# Designing a minibinder for an OmdA domain protein

The target is an OmdA domain containing protein from Actinomycetes, possibly just one domain of it.

Target sequence: MEYLDLADRDEWEAWLAAHPGERSVWLRIGKERSPEGRLRIGPALEAALCFGWIDGHRKALDGDSFLQRYSPRTKRSPWSRRNRGIAEALVAAGRMRPAGLAEIERAKAEGRWPDAA

Starting binder sequence: DKKKDKKDERKEDKEDLEYLKKYLAMKIEQLIDAINEFKKLFKELMKKPPSKADYKELKELAEQIIDLAEDVIDLIEMLMKLSKKIKKEEKKKQ

Predicted starting complex, target first:
Amino acid sequence: MEYLDLADRDEWEAWLAAHPGERSVWLRIGKERSPEGRLRIGPALEAALCFGWIDGHRKALDGDSFLQRYSPRTKRSPWSRRNRGIAEALVAAGRMRPAGLAEIERAKAEGRWPDAA
Amino acid sequence: DKKKDKKDERKEDKEDLEYLKKYLAMKIEQLIDAINEFKKLFKELMKKPPSKADYKELKELAEQIIDLAEDVIDLIEMLMKLSKKIKKEEKKKQ
């Protein structure tokens, strides 16, 4: 199966910036035992949220890594408490990108951002 | 115009419900897979003296299990709210 095998978070962010219209992608994610510097699940999710993407399915790959699916958010993409917390921290740190901000604002405007009145 | 908007809203709510069900199912599968991986790693650790890296990996899997379980709870709450909203809308049609 086809997947992205990227060196680090910077390459993942560059890919996200270059493919705003992509439908979905499988990304190789390093486990704890993977070589130092390999893209890990936390930074990968943070970058995805910055560009307005959401995590999807996972698949096993090998002993050092797994595949995580990411896709652009649609209006129906849920905003879990965990993802809202990460997104809010990214905004507070000045790290959220315009695409991610647009998704947050859309969710708030449509009543799909829990805890926002 | 308000009547048309309410019909469109009911359609959107039902589509949201189906999407949430699929997303919840996906998260449940991830949770099950994480638990199975945890069990597999623990079983392997019982066959040899475990390293510091082995314990760190086990701890990371446990943390992933917690995160996934929290997501499942949150999605169930979203489903309950939406399901109740749809049932209330169906009663108004009767």

All structures and binding outcomes here are computer predictions, not measurements.

## Design 1

Q: Does glutamine in place of the binder's Glu12 compromise predicted binding?

A: Yes, severely, compared with the reference (the best design so far, here the starting binder). Glu12, in the first helix, forms salt bridges with target Lys75 and Arg76 and a backbone hydrogen bond to Arg76. Glutamine is similar in size but neutral. The variant has no reliable modelled placement, so whether charge is the cause remains unclear.

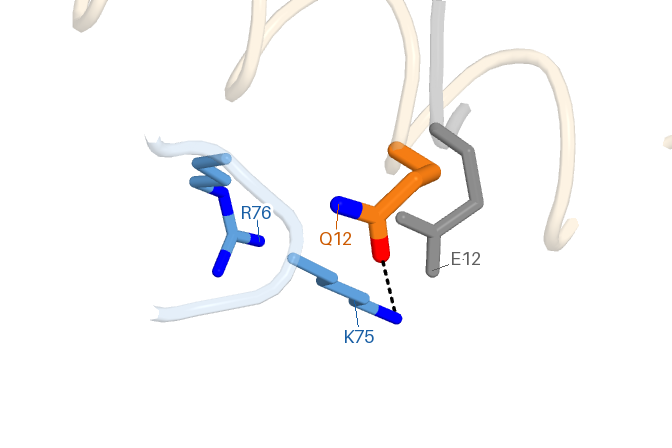
Glutamine in place of Glu12 beside target Lys75 and Arg76, with the old side chain gray, the new one orange and target residues blue. Throughout, dashed lines are the polar contacts of just the one model drawn; only those that persist from model to model count as bonds in the text.

## Design 2

Q: With tyrosine in place of Gln64 and phenylalanine in place of Met78, would the binder be expected to bind less well than the reference?

A: Yes, less well. Both swaps lie in the second helix. Tyr64 rests against target Arg58 but loses glutamine's hydrogen bond to it. Phe78 packs against target Pro78 and Trp79, which methionine only grazed. Meanwhile, binder Glu12 and Glu15 lose contacts with target Arg76. The added packing may not repay the lost polar bonds, though neither swap can be singled out.

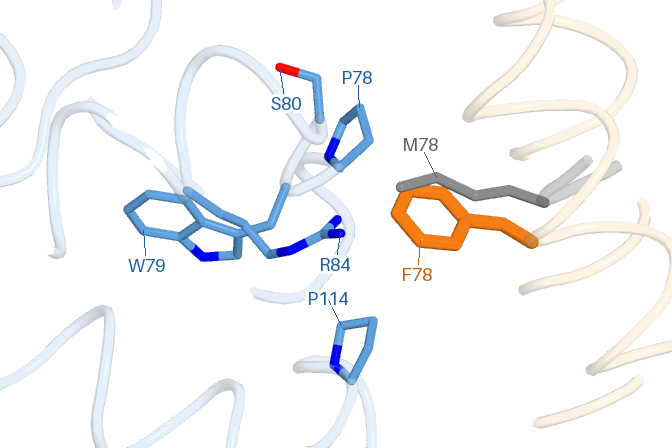
Phenylalanine in place of Met78, near target Pro78, Trp79 and Ser80.

## Design 3

Q: Could asparagine in place of Asp74 boost predicted binding?

A: No, it likely reduces binding sharply. Asparagine keeps this second-helix position's contact with target Ser80 and its hydrogen bond to the backbone of target Arg81, but cannot form aspartate's salt bridge with that arginine. Binder Glu12 also loses its bridge to target Arg76. With the shape nearly unchanged, the negative charge seems to be what matters here.

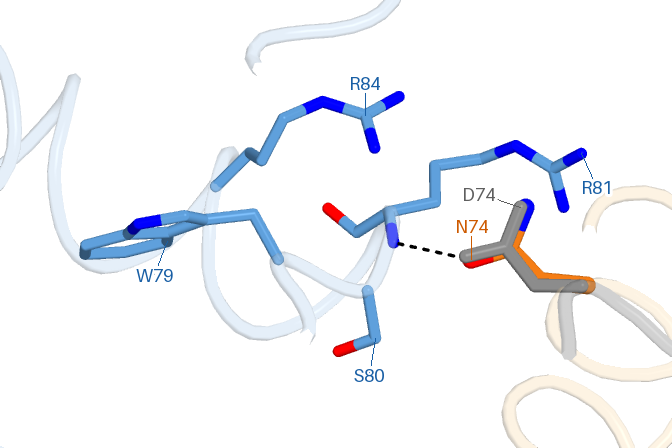
Asparagine in place of Asp74, with target Ser80 and Arg81.

## Design 4

Q: Does tryptophan in place of Tyr23 weaken or strengthen modelled binding?

A: It weakens it. From the first helix, Tyr23 packs against target Ile54 and Pro78 and hydrogen-bonds to both the side chain and backbone of target Asp55. Tryptophan touches more residues but makes neither bond, and nearby binder Tyr19 loses contact with target Ser77 and Pro78. The site appears to suit a smaller ring tipped with a hydroxyl.

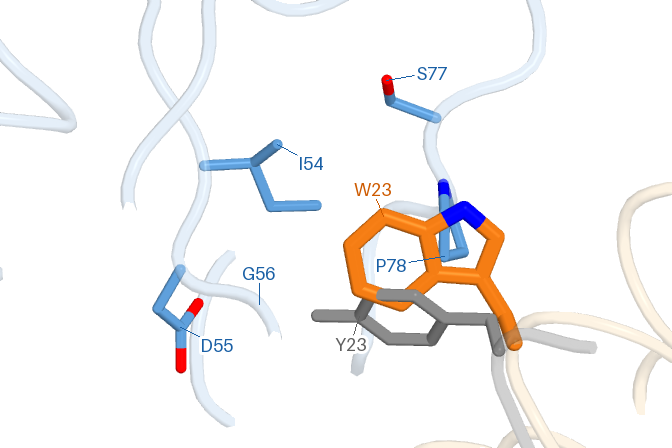
Tryptophan in place of Tyr23, among target Ile54, Asp55, Gly56 and Pro78.

## Design 5

Q: What does phenylalanine in place of Leu20 do to the predicted interaction?

A: It loosens it greatly. Leu20, in the first helix, sits against Pro78 in a target loop. Phenylalanine is also hydrophobic, but its rigid ring may be too bulky there. The model finds no convincing arrangement of the complex, so crowding is only an inference.

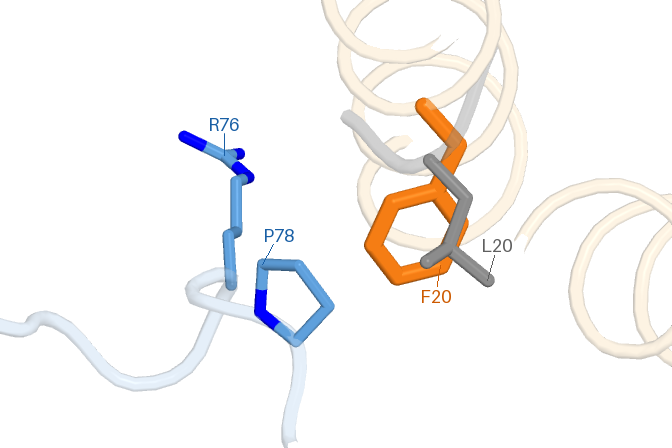
Phenylalanine in place of Leu20, near target Arg76 and Pro78.

## Design 6

Q: Would I regret ordering tryptophan in place of Glu15 together with threonine in place of Gln30?

A: Probably; predicted binding gets much worse. Both positions are in the first helix. Glu15 packs and forms a salt bridge with target Arg76, which tryptophan hardly reaches. The shorter Thr30 still touches target Arg58 but loses the hydrogen bond to the backbone of target Gly56. Binder Tyr19 and Leu20 also slip off target Pro78. Either swap, or both, could be responsible.

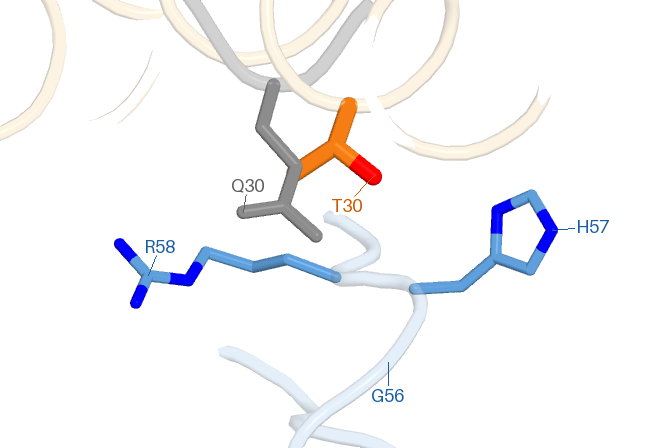
Threonine in place of Gln30, beside target Gly56, His57 and Arg58.

## Design 7

Q: Do leucines in place of Tyr19 and Lys27 compromise modelled binding?

A: Yes, badly. In the reference's first helix, Tyr19 lies across target Arg76, Ser77 and Pro78, while Lys27 forms a salt bridge with target Asp55. Leucine offers neither a broad ring nor a positive charge. The variant cannot be positioned with confidence, and the two swaps cannot be judged separately.

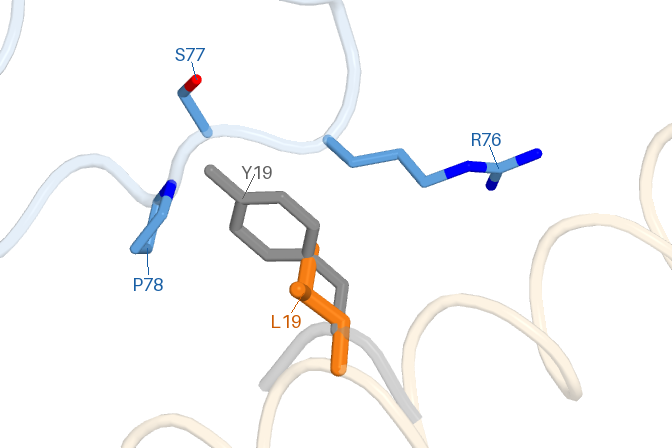
Leucine in place of Tyr19, with the variant laid onto the earlier design's pose beside target Arg76, Ser77 and Pro78.

## Design 8

Q: Would serines in place of Asp16 and Met26 be predicted to bind less well than the reference?

A: Yes, far less well. Asp16 bridges to target Arg76 and Arg112, whereas serine only brushes Arg76. Further along the first helix, Met26 covers target Gly56 and His57, whereas serine reaches only His57. Binder Glu12 also loses its bonds to target Arg76. Serine may be too small at either site, and it favors helices less than methionine does.

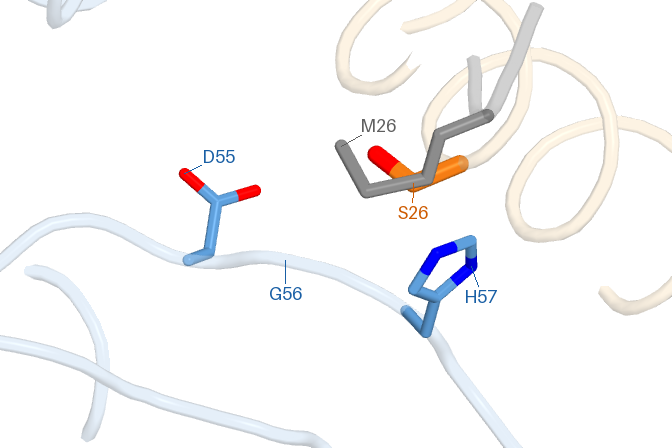
Serine in place of Met26, near target Gly56 and His57.

## Design 9

Q: Could isoleucine in place of Met26 boost predicted binding?

A: Yes, it likely does, and this design becomes the reference. Isoleucine packs against the same target strand residues, Gly56 and His57. Elsewhere, binder Gln30 gains a hydrogen bond to target Asp55 and binder Gln64 gains one to target Glu32, while binder Lys56 and Glu60 lose contacts. A stiffer hydrophobic side chain may seat the helix better, but the contacts alone do not explain the gain.

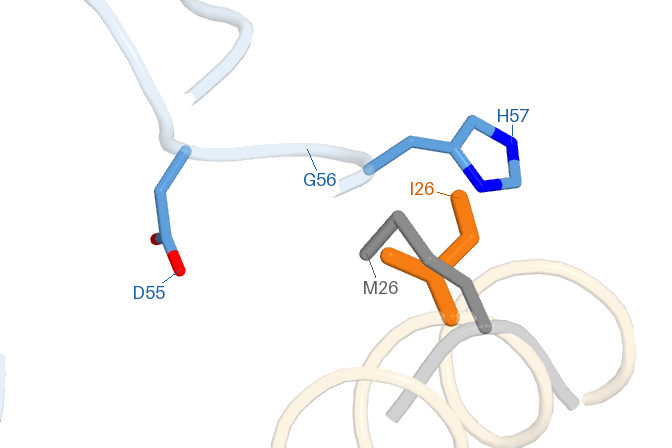
Isoleucine in place of Met26, near target Asp55, Gly56 and His57.

## Design 10

Q: Does tyrosine in place of Asp16 weaken or strengthen predicted binding?

A: It weakens it. The ring packs against target Arg76 and Arg112, replacing aspartate's salt bridges to them. One helical turn away, binder Glu12 loses its bridges to both arginines too. A large aromatic group may disturb this cluster of charges.

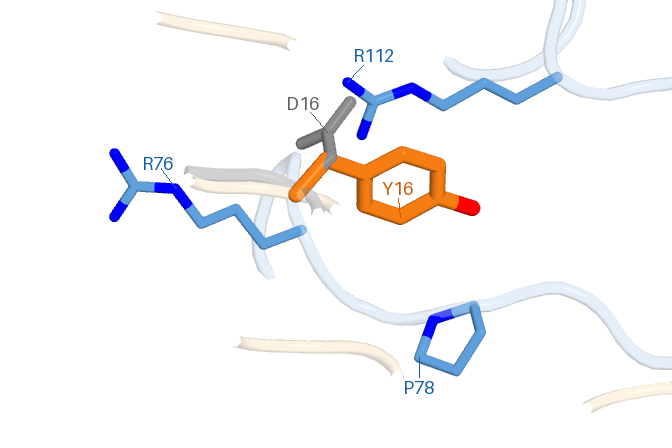
Tyrosine in place of Asp16, with target Arg76 and Arg112.

## Design 11

Q: What do tyrosine in place of Asp33 and aspartate in place of Glu37 do to the modelled interaction?

A: They tighten it, and both are carried into the new reference. Asp33, in the first helix, scarcely meets target Arg58, but tyrosine packs against Arg58, Ala60 and Phe66 on the target's strands. Asp37 preserves glutamate's packing and salt bridge with target Lys31. Binder Glu29 also gains contacts with target His57 and Arg58. The ring's new packing is a plausible explanation, though neither swap is tested alone.

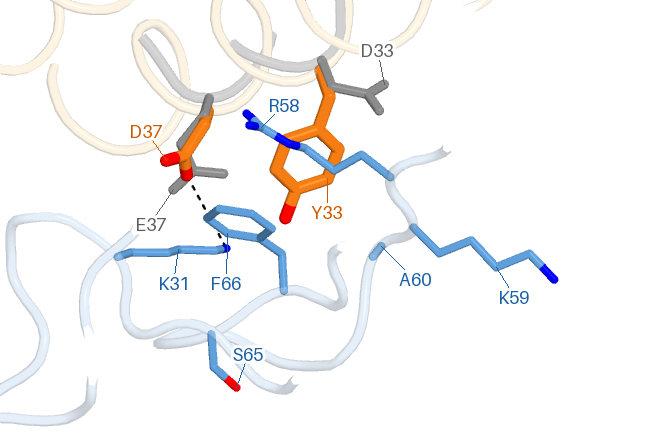
Tyrosine in place of Asp33 and aspartate in place of Glu37, with target Lys31, Arg58, Ala60 and Phe66.

## Design 12

Q: Is glycine in place of Glu12, paired with arginine in place of Asp71, something I'd regret ordering?

A: Probably; predicted binding falls steeply. No dependable complex emerges. Glycine removes the side chain that pairs with target Lys75, Arg76 and Arg112, and can destabilize a helix. In the second helix, Asp71 bridges to target Arg82, which an arginine would be expected to repel. Either could account for the drop.

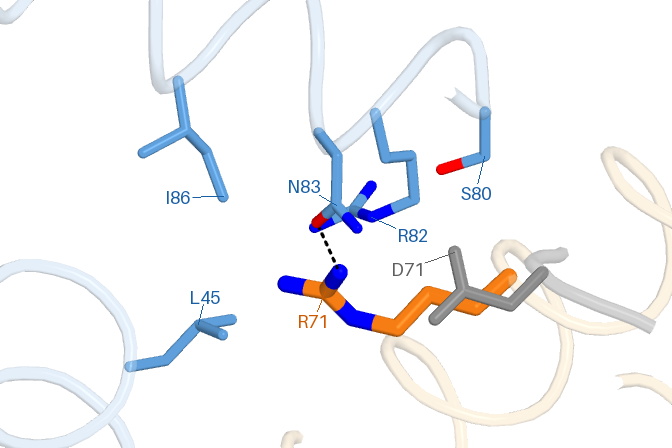
Arginine in place of Asp71, near target Ser80, Arg82 and Asn83.

## Design 13

Q: Do serine in place of Glu12 and lysine in place of Glu57 compromise predicted binding?

A: No, it is essentially intact, and the reference stays. Ser12 gives up the salt bridges but retains the backbone hydrogen bond to target Arg76. In the second helix, Lys57 loses glutamate's bridge to target Arg33 and leans on target Glu32 instead. Unless the swaps offset each other, position 12 can do without its charge here, so charge alone is a poor explanation for design 1.

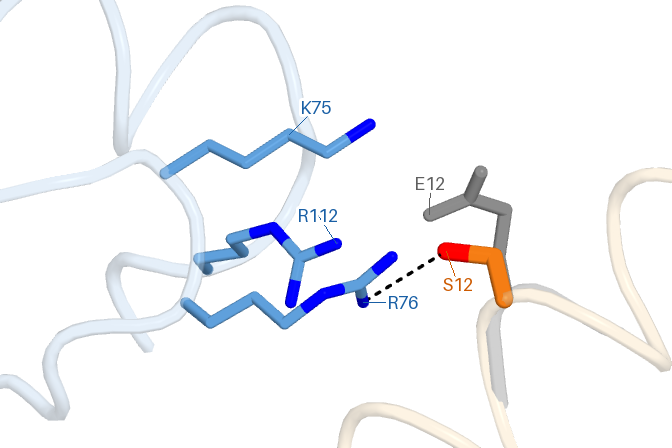
Serine in place of Glu12, beside target Lys75, Arg76 and Arg112.

## Design 14

Q: Would leucine in place of Asp16, with lysine in place of Glu57, be expected to bind less well than the reference?

A: No, about as well, and neither swap is kept. Leu16 packs against target Arg76 without aspartate's salt bridges, and Lys57 leaves target Arg33 and only skims Glu32. Binder Glu12 loses its bonds to target Lys75 and Arg76. Possibly in compensation, binder Asp71 gains a hydrogen bond to target Ser80 and binder Met78 settles against target Pro78. Size may matter more than charge at position 16.

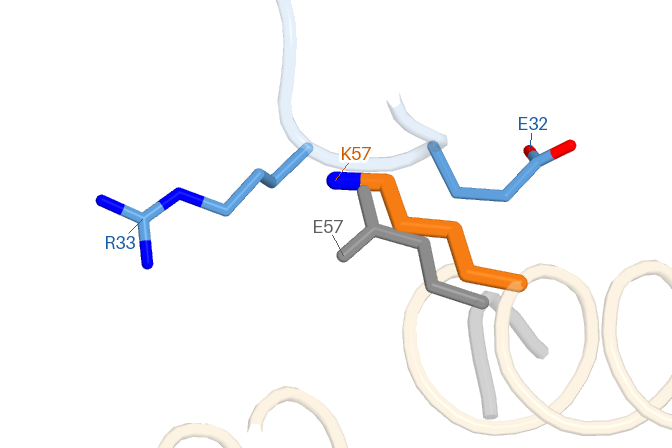
Lysine in place of Glu57, near target Glu32 and Arg33.

## Design 15

Q: Could aspartate in place of Glu15 and glutamate in place of Asp67 boost modelled binding?

A: No, it likely stays level, so the reference is unchanged. Asp15 keeps the packing and salt bridge with target Arg76. In the second helix, the longer Glu67 adds a salt bridge to the existing contact with target Arg82, while binder Leu41 loses touch with target Arg33. Both swaps conserve charge, which may be why they are tolerated.

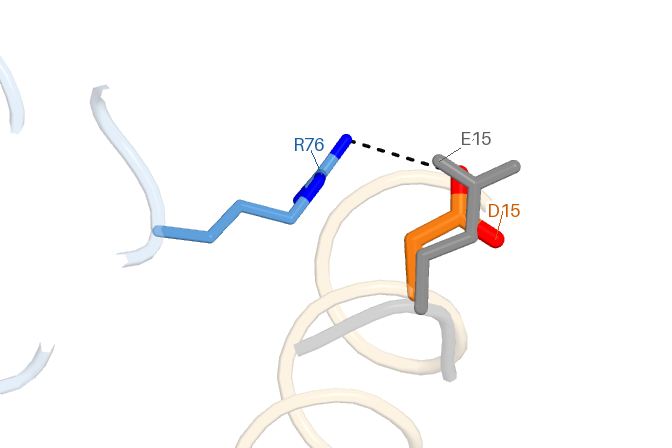
Aspartate in place of Glu15, beside target Arg76.

## Design 16

Q: Does proline in place of Lys27 weaken or strengthen predicted binding?

A: It weakens it greatly. Lys27 pairs with target Asp55, despite lying near the like-charged target Arg82, whereas proline makes no lasting contact. Binder Tyr23 loses its bond to the backbone of target Asp55, and binder Glu12 its bonds to target Arg76. Proline cannot donate a backbone hydrogen bond, so it probably distorts the first helix as well as removing the salt bridge.

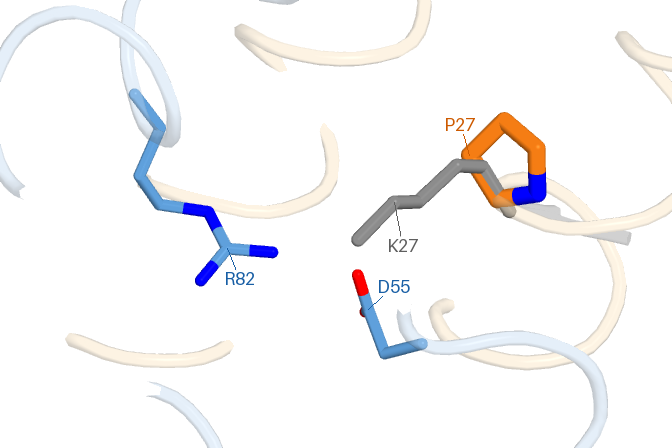
Proline in place of Lys27, with target Asp55 and Arg82.

## The final design

Design 11 is the best overall and is predicted to bind far better than the starting binder. It carries isoleucine in place of Met26, tyrosine in place of Asp33 and aspartate in place of Glu37.

Final binder sequence: DKKKDKKDERKEDKEDLEYLKKYLAIKIEQLIYAINDFKKLFKELMKKPPSKADYKELKELAEQIIDLAEDVIDLIEMLMKLSKKIKKEEKKKQ

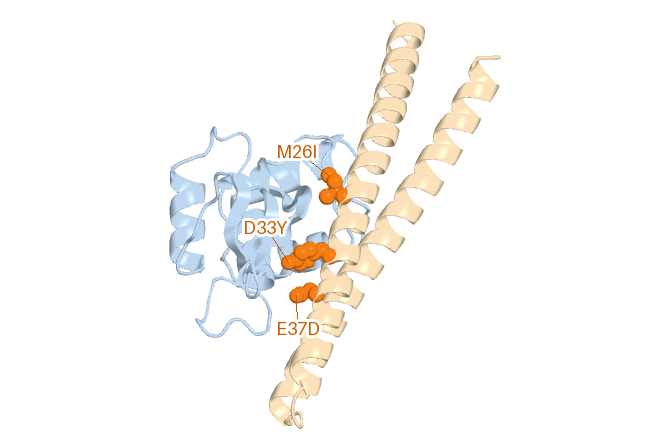
The whole final complex, with the target pale blue, the binder pale orange and side chains that differ from the start as orange spheres.

## What this target wants

The predictions favor a first helix that packs closely against the target. Binder Tyr19 and Leu20 meet target Pro78, and Tyr23 combines packing with hydrogen bonds to target Asp55, which also pairs with binder Lys27. Along the target's strands, the preferred combination is a branched hydrophobic residue at binder position 26, glutamine at 30 and tyrosine at 33, with an acid at 37 facing target Lys31.

They also favor acids opposite the target's arginines, most clearly binder Asp74 at Arg81, with less direct support for Asp71 at Arg82 and an acid at 15 facing Arg76. Binder positions 12, 16 and 57 can lose their acids in certain pairings, though without predicted gain.

The swaps to avoid, on these predictions, are larger aromatic groups at binder positions 16, 20 and 23, amides in place of Glu12 or Asp74, and proline within the first helix.